Mutating a minibinder against a truncated hemoglobin

The starting design is a 93-residue minibinder that lays two helices and a loop against its target, the group 1 truncated hemoglobin of an Oxalobacteraceae bacterium. All structures and binding outcomes here are computed predictions, not measurements.

Target sequence: MRCFKQTTLRRWGRMLAAVALLAGCAATQSPATLYERLGGLPAITALVDKSVDRHVADPRTHHTFDGINLKALKASIVSQVCNASGGPCKYEGATMIEAHRELAITPLQFDVVIGHIRASLDELHVGAREQQELLQIILPMKPDIVGH

Starting design: MSMSEMRRELRRKYREELRKKMDDYIRDNSNGDEELIRKARELKRKMLINFDAGSDPPISELPEDGDLEELEGRLERMMRKMERQFKREMRKL

Co-folded model of the target and the binder:
């Protein structure tokens, strides 16, 4: 039962209005976490799948993925995004500095990766607010990723 | 130290051991050839990416209590397998 019945409002005045707001079906608020607003694991899995496929197909980044276990990589990134967006997953992998040590990732390569993430978010019809919140998590990682 | 933190430290331990084994092999087997060293370092980086991805299992596959010994055994086997693979691939360079 997700709706508060209007008849209760008439008998309790201002206090009932506050209760009705708490119980009303029209008060189905956006989920509190970014994870939930993205659509949980199915949506994050689709996002990661599309983003990694774009990286692999792009001549500017594809060579870094030769010989990489893409299934395992995608699963690890899903765990990281799930954790970082407030989901139930635990990310126990390497830190961003450790994971990118000696890869010599350039600012151009980083920007290409961000572009692919944006394109994947658009293709999946993720709302502008959720896209910005996710990018605000990822973009500060740039100093830990580039130039190591 | 939490169980999550202990698992992370185990992953870090074997990752660094693998990195060191690969660095030692490059040093001992490149004979100062800078082109070979560059190619071997690129291969090393890819091996570390695969180690990182393979050592972070999905949440549904996390073992219960007592998993540190099982995790350590898995990490050691993975590290040794990847060290052998690195040596094989480096000989092709």
């Amino acid at each position: 039962m997700r709706c508060f019945k209007q008849t209760t409002l008439r008998r309790w005045g201002r206090m009932l209005a506050a209760v009705a707001l708490l119980a009303g079906c029209a008060a189905t608020q956006s989920p509190a976490t970014l994870y939930e607003r993205l659509g949980g694991l199915p949506a994050i899995t689709a996002l990661v799948d599309k983003s990694v496929d774009r990286h692999v197909a792009d001549p500017r980044t594809h060579h870094t993925f030769d010989g990489i276990n893409l299934k395992a990589l995608k699963a690890s990134i899903v765990s990281q995004v799930c954790n970082a967006s407030g989901g139930p997953c635990k990310y126990e992998g390497a830190t961003m500095i450790e994971a990118h040590r000696e890869l010599a990732i350039t600012p151009l390569q980083f920007d290409v990766v961000i572009g692919h993430i944006r394109a994947s978010l658009d293709e999946l019809h993720v709302g502008a607010r959720e896209q910005q919140e996710l990018l605000q998590i990822i973009l500060p990682m740039k100093p830990d990723i580039v130039g190591h | 130290m939490s169980m999550s933190e202990m698992r992370r430290e185990l992953r870090r331990k074997y990752r660094e051991e693998l990195r060191k084994k690969m660095d030692d092999y490059i040093r001992d087997n490149s004979n100062g050839d800078e082109e070979l060293i560059r190619k071997a370092r690129e291969l090393k980086r890819k091996m570390l990416i695969n180690f990182d991805a393979g050592s972070d299992p999905p949440i549904s596959e996390l073992p219960e209590d007592g998993d540190l010994e099982e995790l350590e055994g898995r990490l050691e086997r993975m590290m040794r397998k990847m060290e052998r693979q690195f040596k094989r691939e480096m000989r092709k360079l």

On the binder's first helix, R7, R11 and R12 form salt bridges with target E92 and E98. On the second, I49 rests against target I68 and L103, while K46 and N50 hydrogen-bond to the target backbone between H63 and N69. In the following loop, D56 reaches target S76 and E92. Every mutation is in the binder, and each variant is built on and compared with the running best, initially this design.

The first variant combines R11V and A53M. R11 forms a salt bridge with target E92, and A53, on the second helix, touches target A72 and L73. Predicted affinity is far lower. No reliable pose emerges, so a lost charge pair and crowding by methionine are only possible causes.

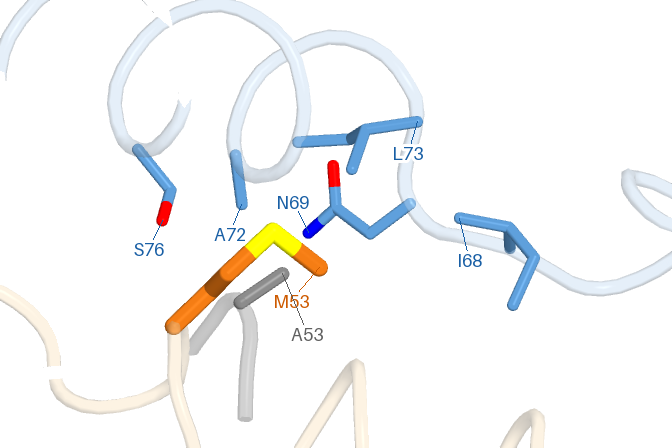
A53M near target A72 and L73, with the old side chain gray, the new one orange and target residues blue. Here and below, any dashes link polar atoms that lie close in one sampled model; a bond that most other predictions lack is treated as absent in the text.

Next come R12N, N50S and D52H. R12 pairs with target E98, N50 bonds to the backbone of target G67 and N69, and D52, on the second helix, grazes target A94 and A99. The variant is inferior by the score and cannot be placed with confidence. The shorter side chains at 12 and 50 may fall short of their partners.

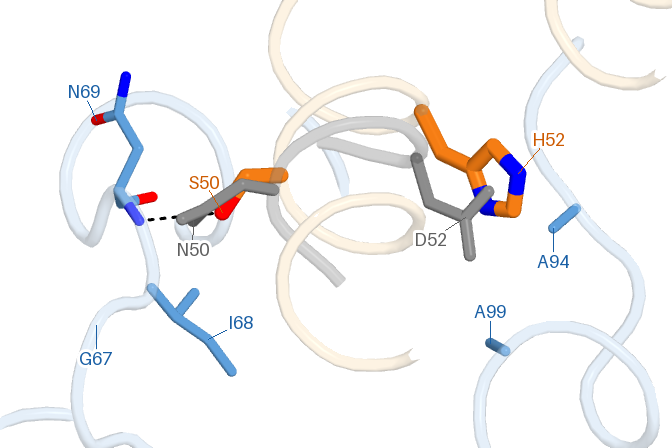
N50S and D52H with target G67, N69, A94 and A99.

R45M and D56Y replace two hydrogen-bonding residues: R45 on the second helix bonds to the backbone of target E102, and D56 to target S76 and the E92 backbone. Predicted affinity is about unchanged. M45 still lies against target E102 and L103, while Y56 adds contact with target S79 and a bond to the K90 backbone, perhaps offsetting the lost bonds. Neither mutation is kept.

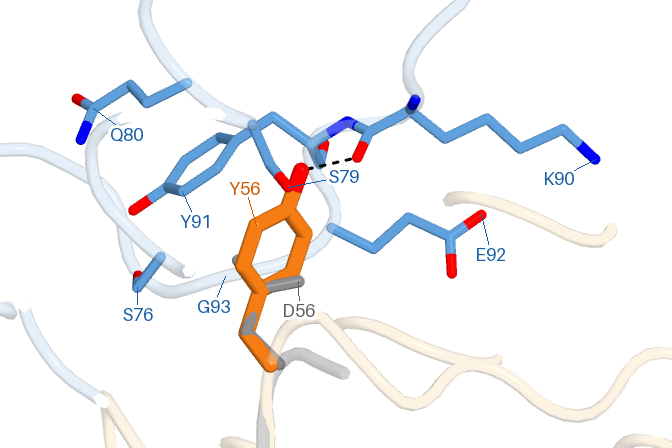
D56Y among target S76, S79, K90, Y91 and E92.

R8K and I49L are both conservative. R8, on the first helix, bonds to the backbone of target Y91, and I49 touches target I68 and L103. The pair is predicted to destabilize the complex. Without a dependable pose, the effect of lysine cannot be told from that of leucine's different branching.

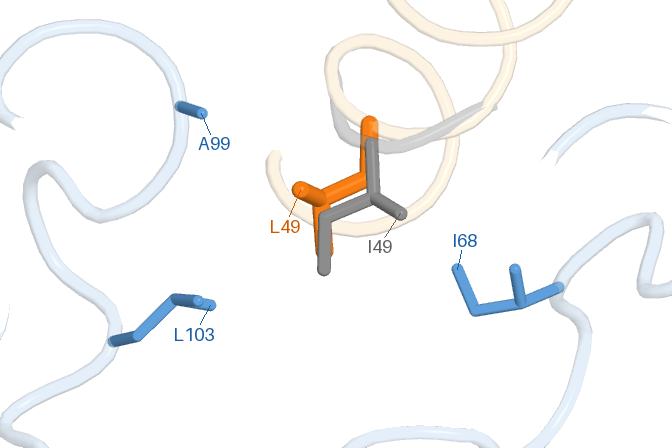
I49L beside target I68, A99 and L103.

R45W, D52L and G54I add hydrophobic bulk to the second helix. R45 lies against target E102 and L103, D52 skims target A94 and A99, and G54 skims target A72. By the score this is a tie, and the starting design stays. W45 meets target T64 and L103, and L52 sits closer on A94 and A99, but the contacts do not explain why no gain follows.

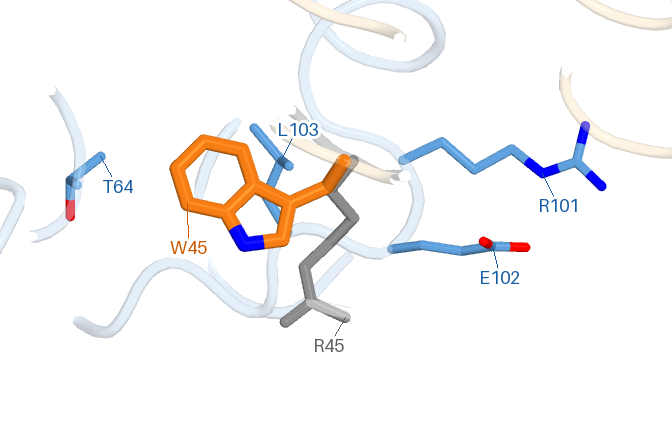
R45W with target T64, R101, E102 and L103.

I49K and D52E change the isoleucine touching target I68 and L103 and the aspartate near target A94 and A99. Predicted affinity is much lower, and the pose is uncertain. A charged lysine probably suits these hydrophobic neighbors poorly, though E52 may contribute.

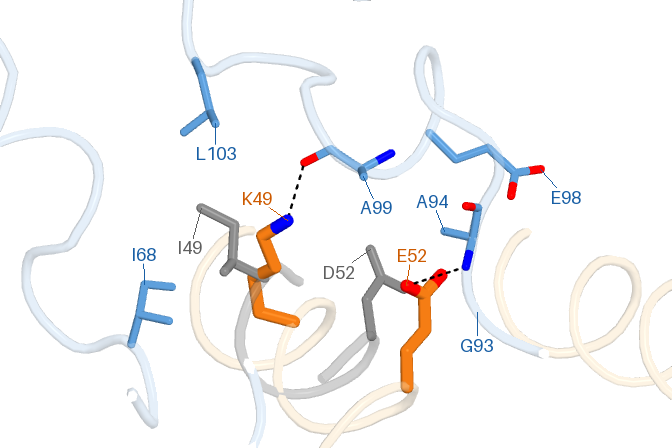
I49K and D52E near target I68, A94, A99 and L103.

R8K returns, now with R45I. The two arginines bond to the backbone of target Y91 and E102, respectively. This variant is predicted to stabilize the complex and becomes the running best. Both bonds disappear, yet K8 still touches target E92, I45 lies against target E102 and L103, and binder R19 gains contact with target R101. A compact hydrophobic residue plausibly suits the surface by L103, although neither mutation is tested alone.

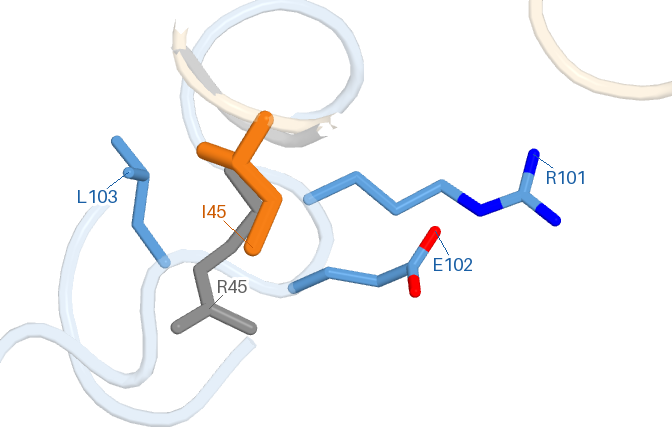
R45I beside target R101, E102 and L103.

N50H and P57A alter the asparagine bonded to the backbone of target G67 and N69, and a loop proline that brushes target S79. The result is far inferior by the score, with no trustworthy pose. Histidine may fail to reproduce the amide's bonding geometry, and alanine may loosen the loop.

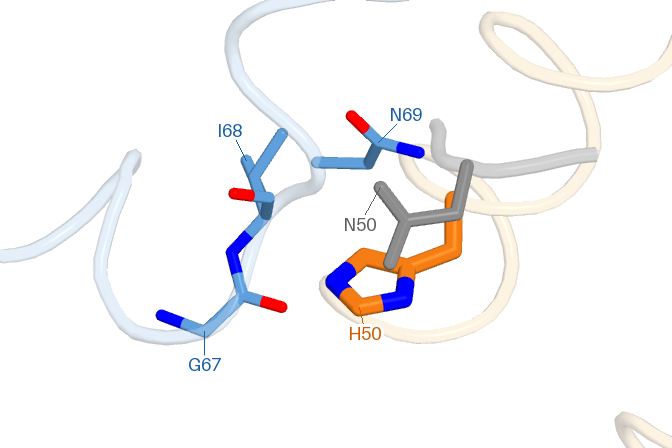
N50H at target G67, I68 and N69.

K8F and R12F put aromatic rings where K8 touches target E92 and R12 pairs with target E98. They are predicted to destabilize the complex greatly. The binder's placement is unresolved, but removing positive charges opposite two glutamates is a likely cost.

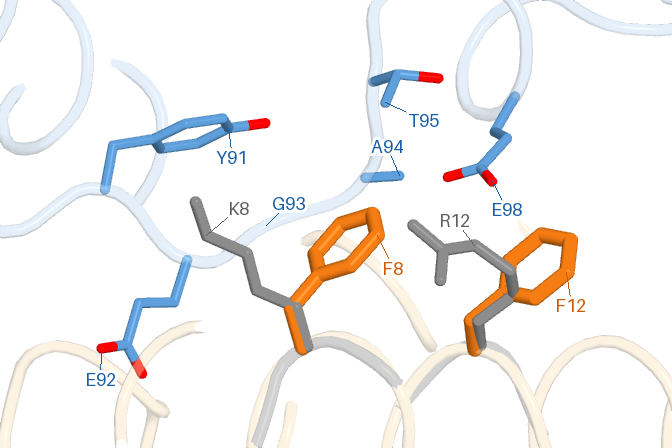
K8F and R12F laid onto the earlier design's pose, near target E92 and E98.

I45R restores the original residue where I45 contacts target E102 and L103, and L62F changes a loop residue that grazes target E92. Predicted affinity is lower. R45 regains its backbone bond, F62 makes no lasting contact, and binder E16 and R19 lose their hold on target R101. This supports a preference for isoleucine over arginine at 45, though L62F clouds the comparison.

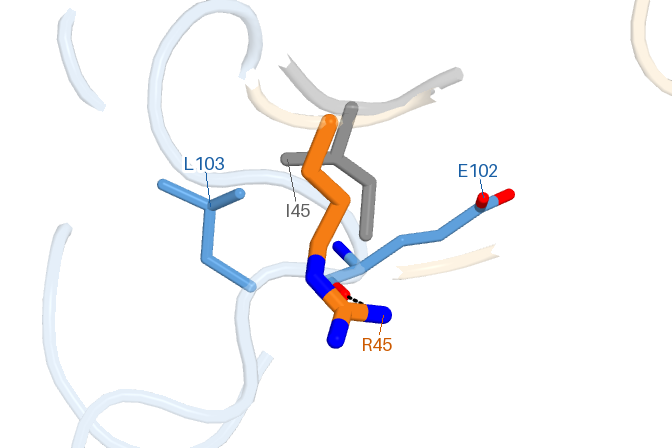
I45R beside target E102 and L103.

K8R, R12E and I49V act on residues that meet target E92, E98 and the I68 and L103 pair, respectively. The combination is inferior by the score. R8 bonds to the backbone of target Y91 again, V49 no longer reaches L103, and binder E12 and E16 both sit near target E98. Repulsion among these glutamates is a likely cause.

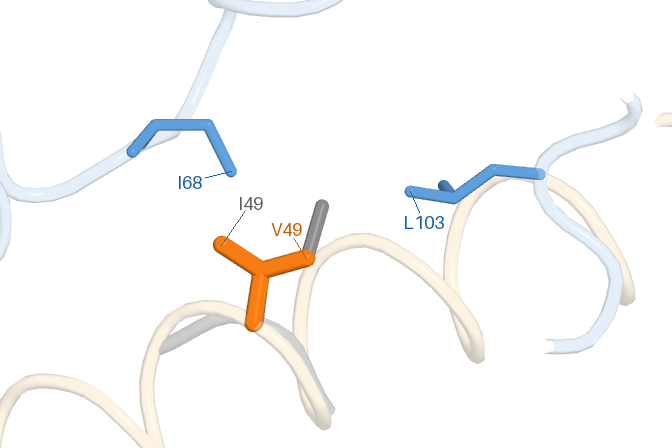
I49V with target I68 and L103.

Now take R15L with I45E. On the first helix, R15 forms a salt bridge with target E98, while I45 rests on target E102 and L103. Predicted affinity is far lower, and no clear pose results. Presumably a charge pair is lost while the new glutamate repels target E102.

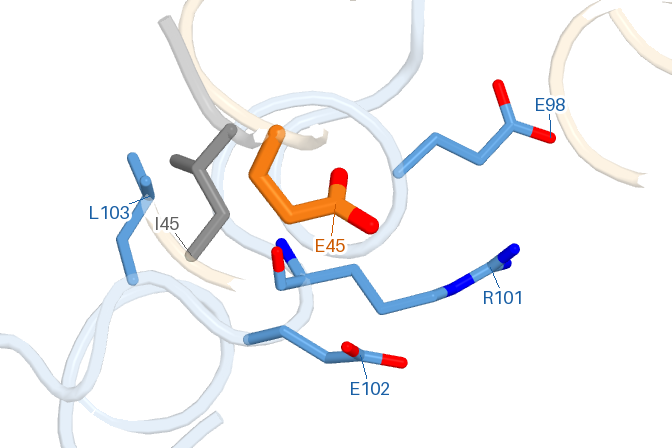
I45E near target E98, R101, E102 and L103.

R19Y, D52S and A53S come together. R19, on the first helix, pairs with target E102 but also lies against the positive target R101. D52 brushes target A94 and A99, and A53 touches target A72 and L73. The variant is superior by the score, and all three mutations are carried forward. Y19 lies against R101 and E102 and hydrogen-bonds to the latter, while the serines touch less of the target than their predecessors. Tyrosine may help by keeping contact without the repulsion, but its share is not isolated.

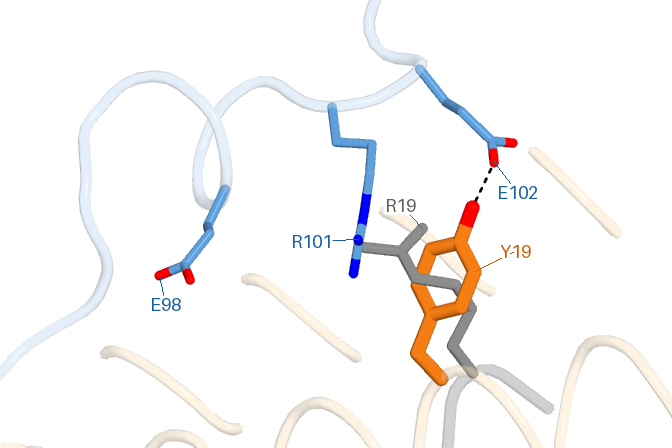
R19Y with target E98, R101 and E102.

K8Y and P57K replace the lysine against target E92 and the loop proline near target S79. A large destabilization of the complex is predicted, with no settled pose. As earlier, losing either the charge at 8 or the rigidity at 57 could be responsible.

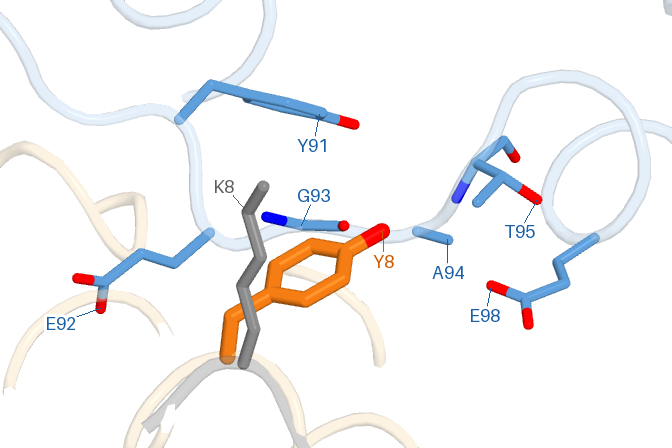
K8Y laid onto the earlier design's pose, near target Y91, E92 and G93.

R11F, I49F and D56W place large rings where R11 pairs with target E92, I49 touches target I68 and L103, and D56 bonds to target S76 and E92. By the score, the variant is far inferior. The binder shifts: F49 trades target L103 for L73, F11 and W56 find no stable partners, and binder S4 and R7 let go of E92. Losing the grip on that glutamate probably matters.

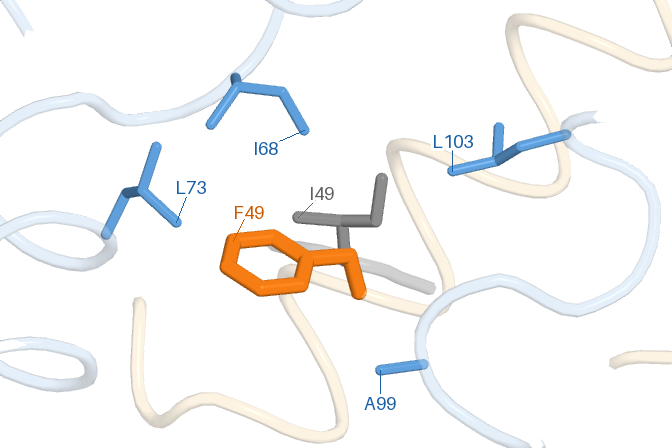
I49F among target I68, L73, A99 and L103.

R41V changes a second-helix residue with no consistent target contact, and I49Y again changes the partner of target I68 and L103. Predicted affinity is much lower. The pose is unreliable, but tyrosine may be too large or too polar for this patch.

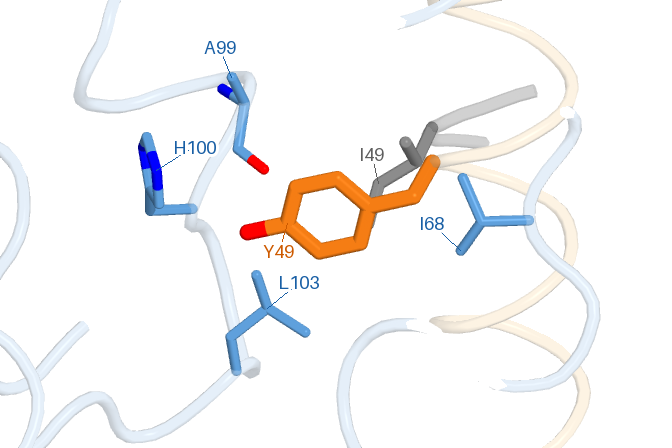
I49Y laid onto the earlier design's pose, near target I68, A99, H100 and L103.

I49V is next combined with S53L and D56F. I49 touches target I68 and L103, S53 touches target A72, and D56 bonds to target S76 and E92. Predicted affinity holds about level, so the running best stays. V49 loses L103, while L53 adds target L73 and F56 spreads over target S76, S79, Y91 and E92. The added packing may make up for the smaller valine.

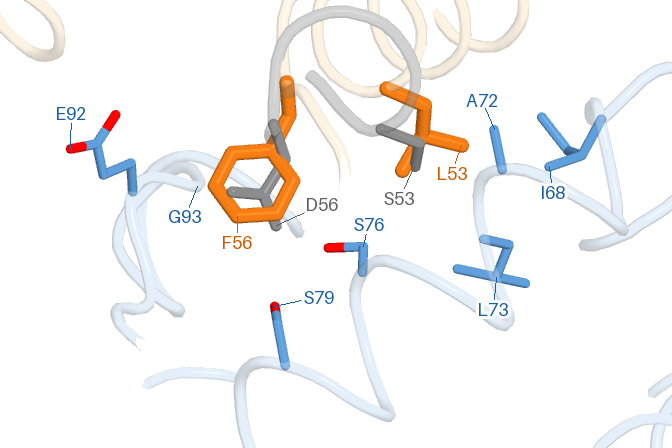
D56F and S53L with target A72, L73, S76, S79 and E92.

G54L and D56Q change a glycine that only skims target A72 and the aspartate bonded to target S76 and E92. They are predicted to stabilize the complex, and both are kept. L54 rests on A72, Q56 retains target Y91 and the E92 backbone bond but gives up S76, and binder I59 gains contact with target V78. Added hydrophobic contact, less negative charge beside E92, or both could explain the gain.

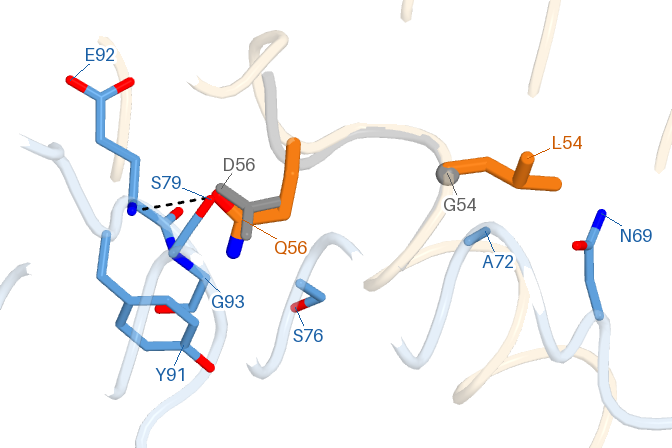
D56Q and G54L with target A72, S76, Y91 and E92.

This variant is the overall best, with predicted affinity far higher than the starting design's and a confidently modelled interface. It carries R8K, R19Y, R45I, D52S, A53S, G54L and D56Q.

Final design: MSMSEMRKELRRKYREELYKKMDDYIRDNSNGDEELIRKARELKIKMLINFSSLSQPPISELPEDGDLEELEGRLERMMRKMERQFKREMRKL

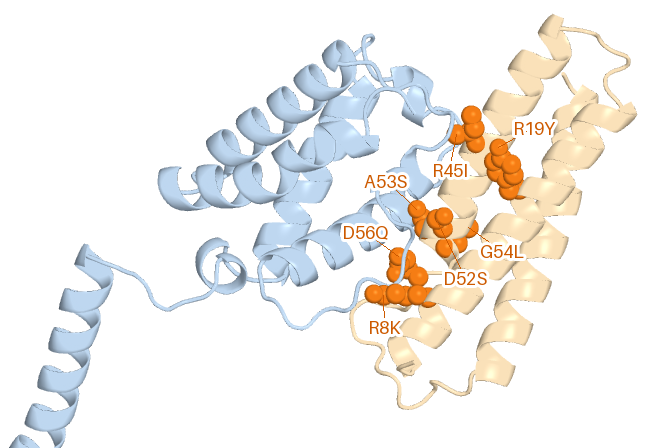
The whole final complex, target pale blue and binder pale orange, with side chains that differ from the start as orange spheres.

Against this target, the predictions favor a positive first helix, with binder R7, K8, R11 and R15 facing target E92 and E98, followed by binder E16 and Y19 at target R101 and E102. On the second helix they favor medium-sized aliphatic residues, I45 and I49, against target L103 and I68, with binder K44 pairing with target E102 and binder K46 and N50 bonding to the target backbone. Binder positions 52 to 56 accept more variety, and the favored combination has leucine at 54 and a neutral amide at 56.

Because mutations always come in groups, the preference at any one position is an inference. With that caution, the predictions disfavor removing positive charge at binder positions 8, 11, 12 or 15, placing glutamate at 12 or 45 opposite the target's own glutamates, putting a charged or aromatic residue at 49, and replacing N50 or P57.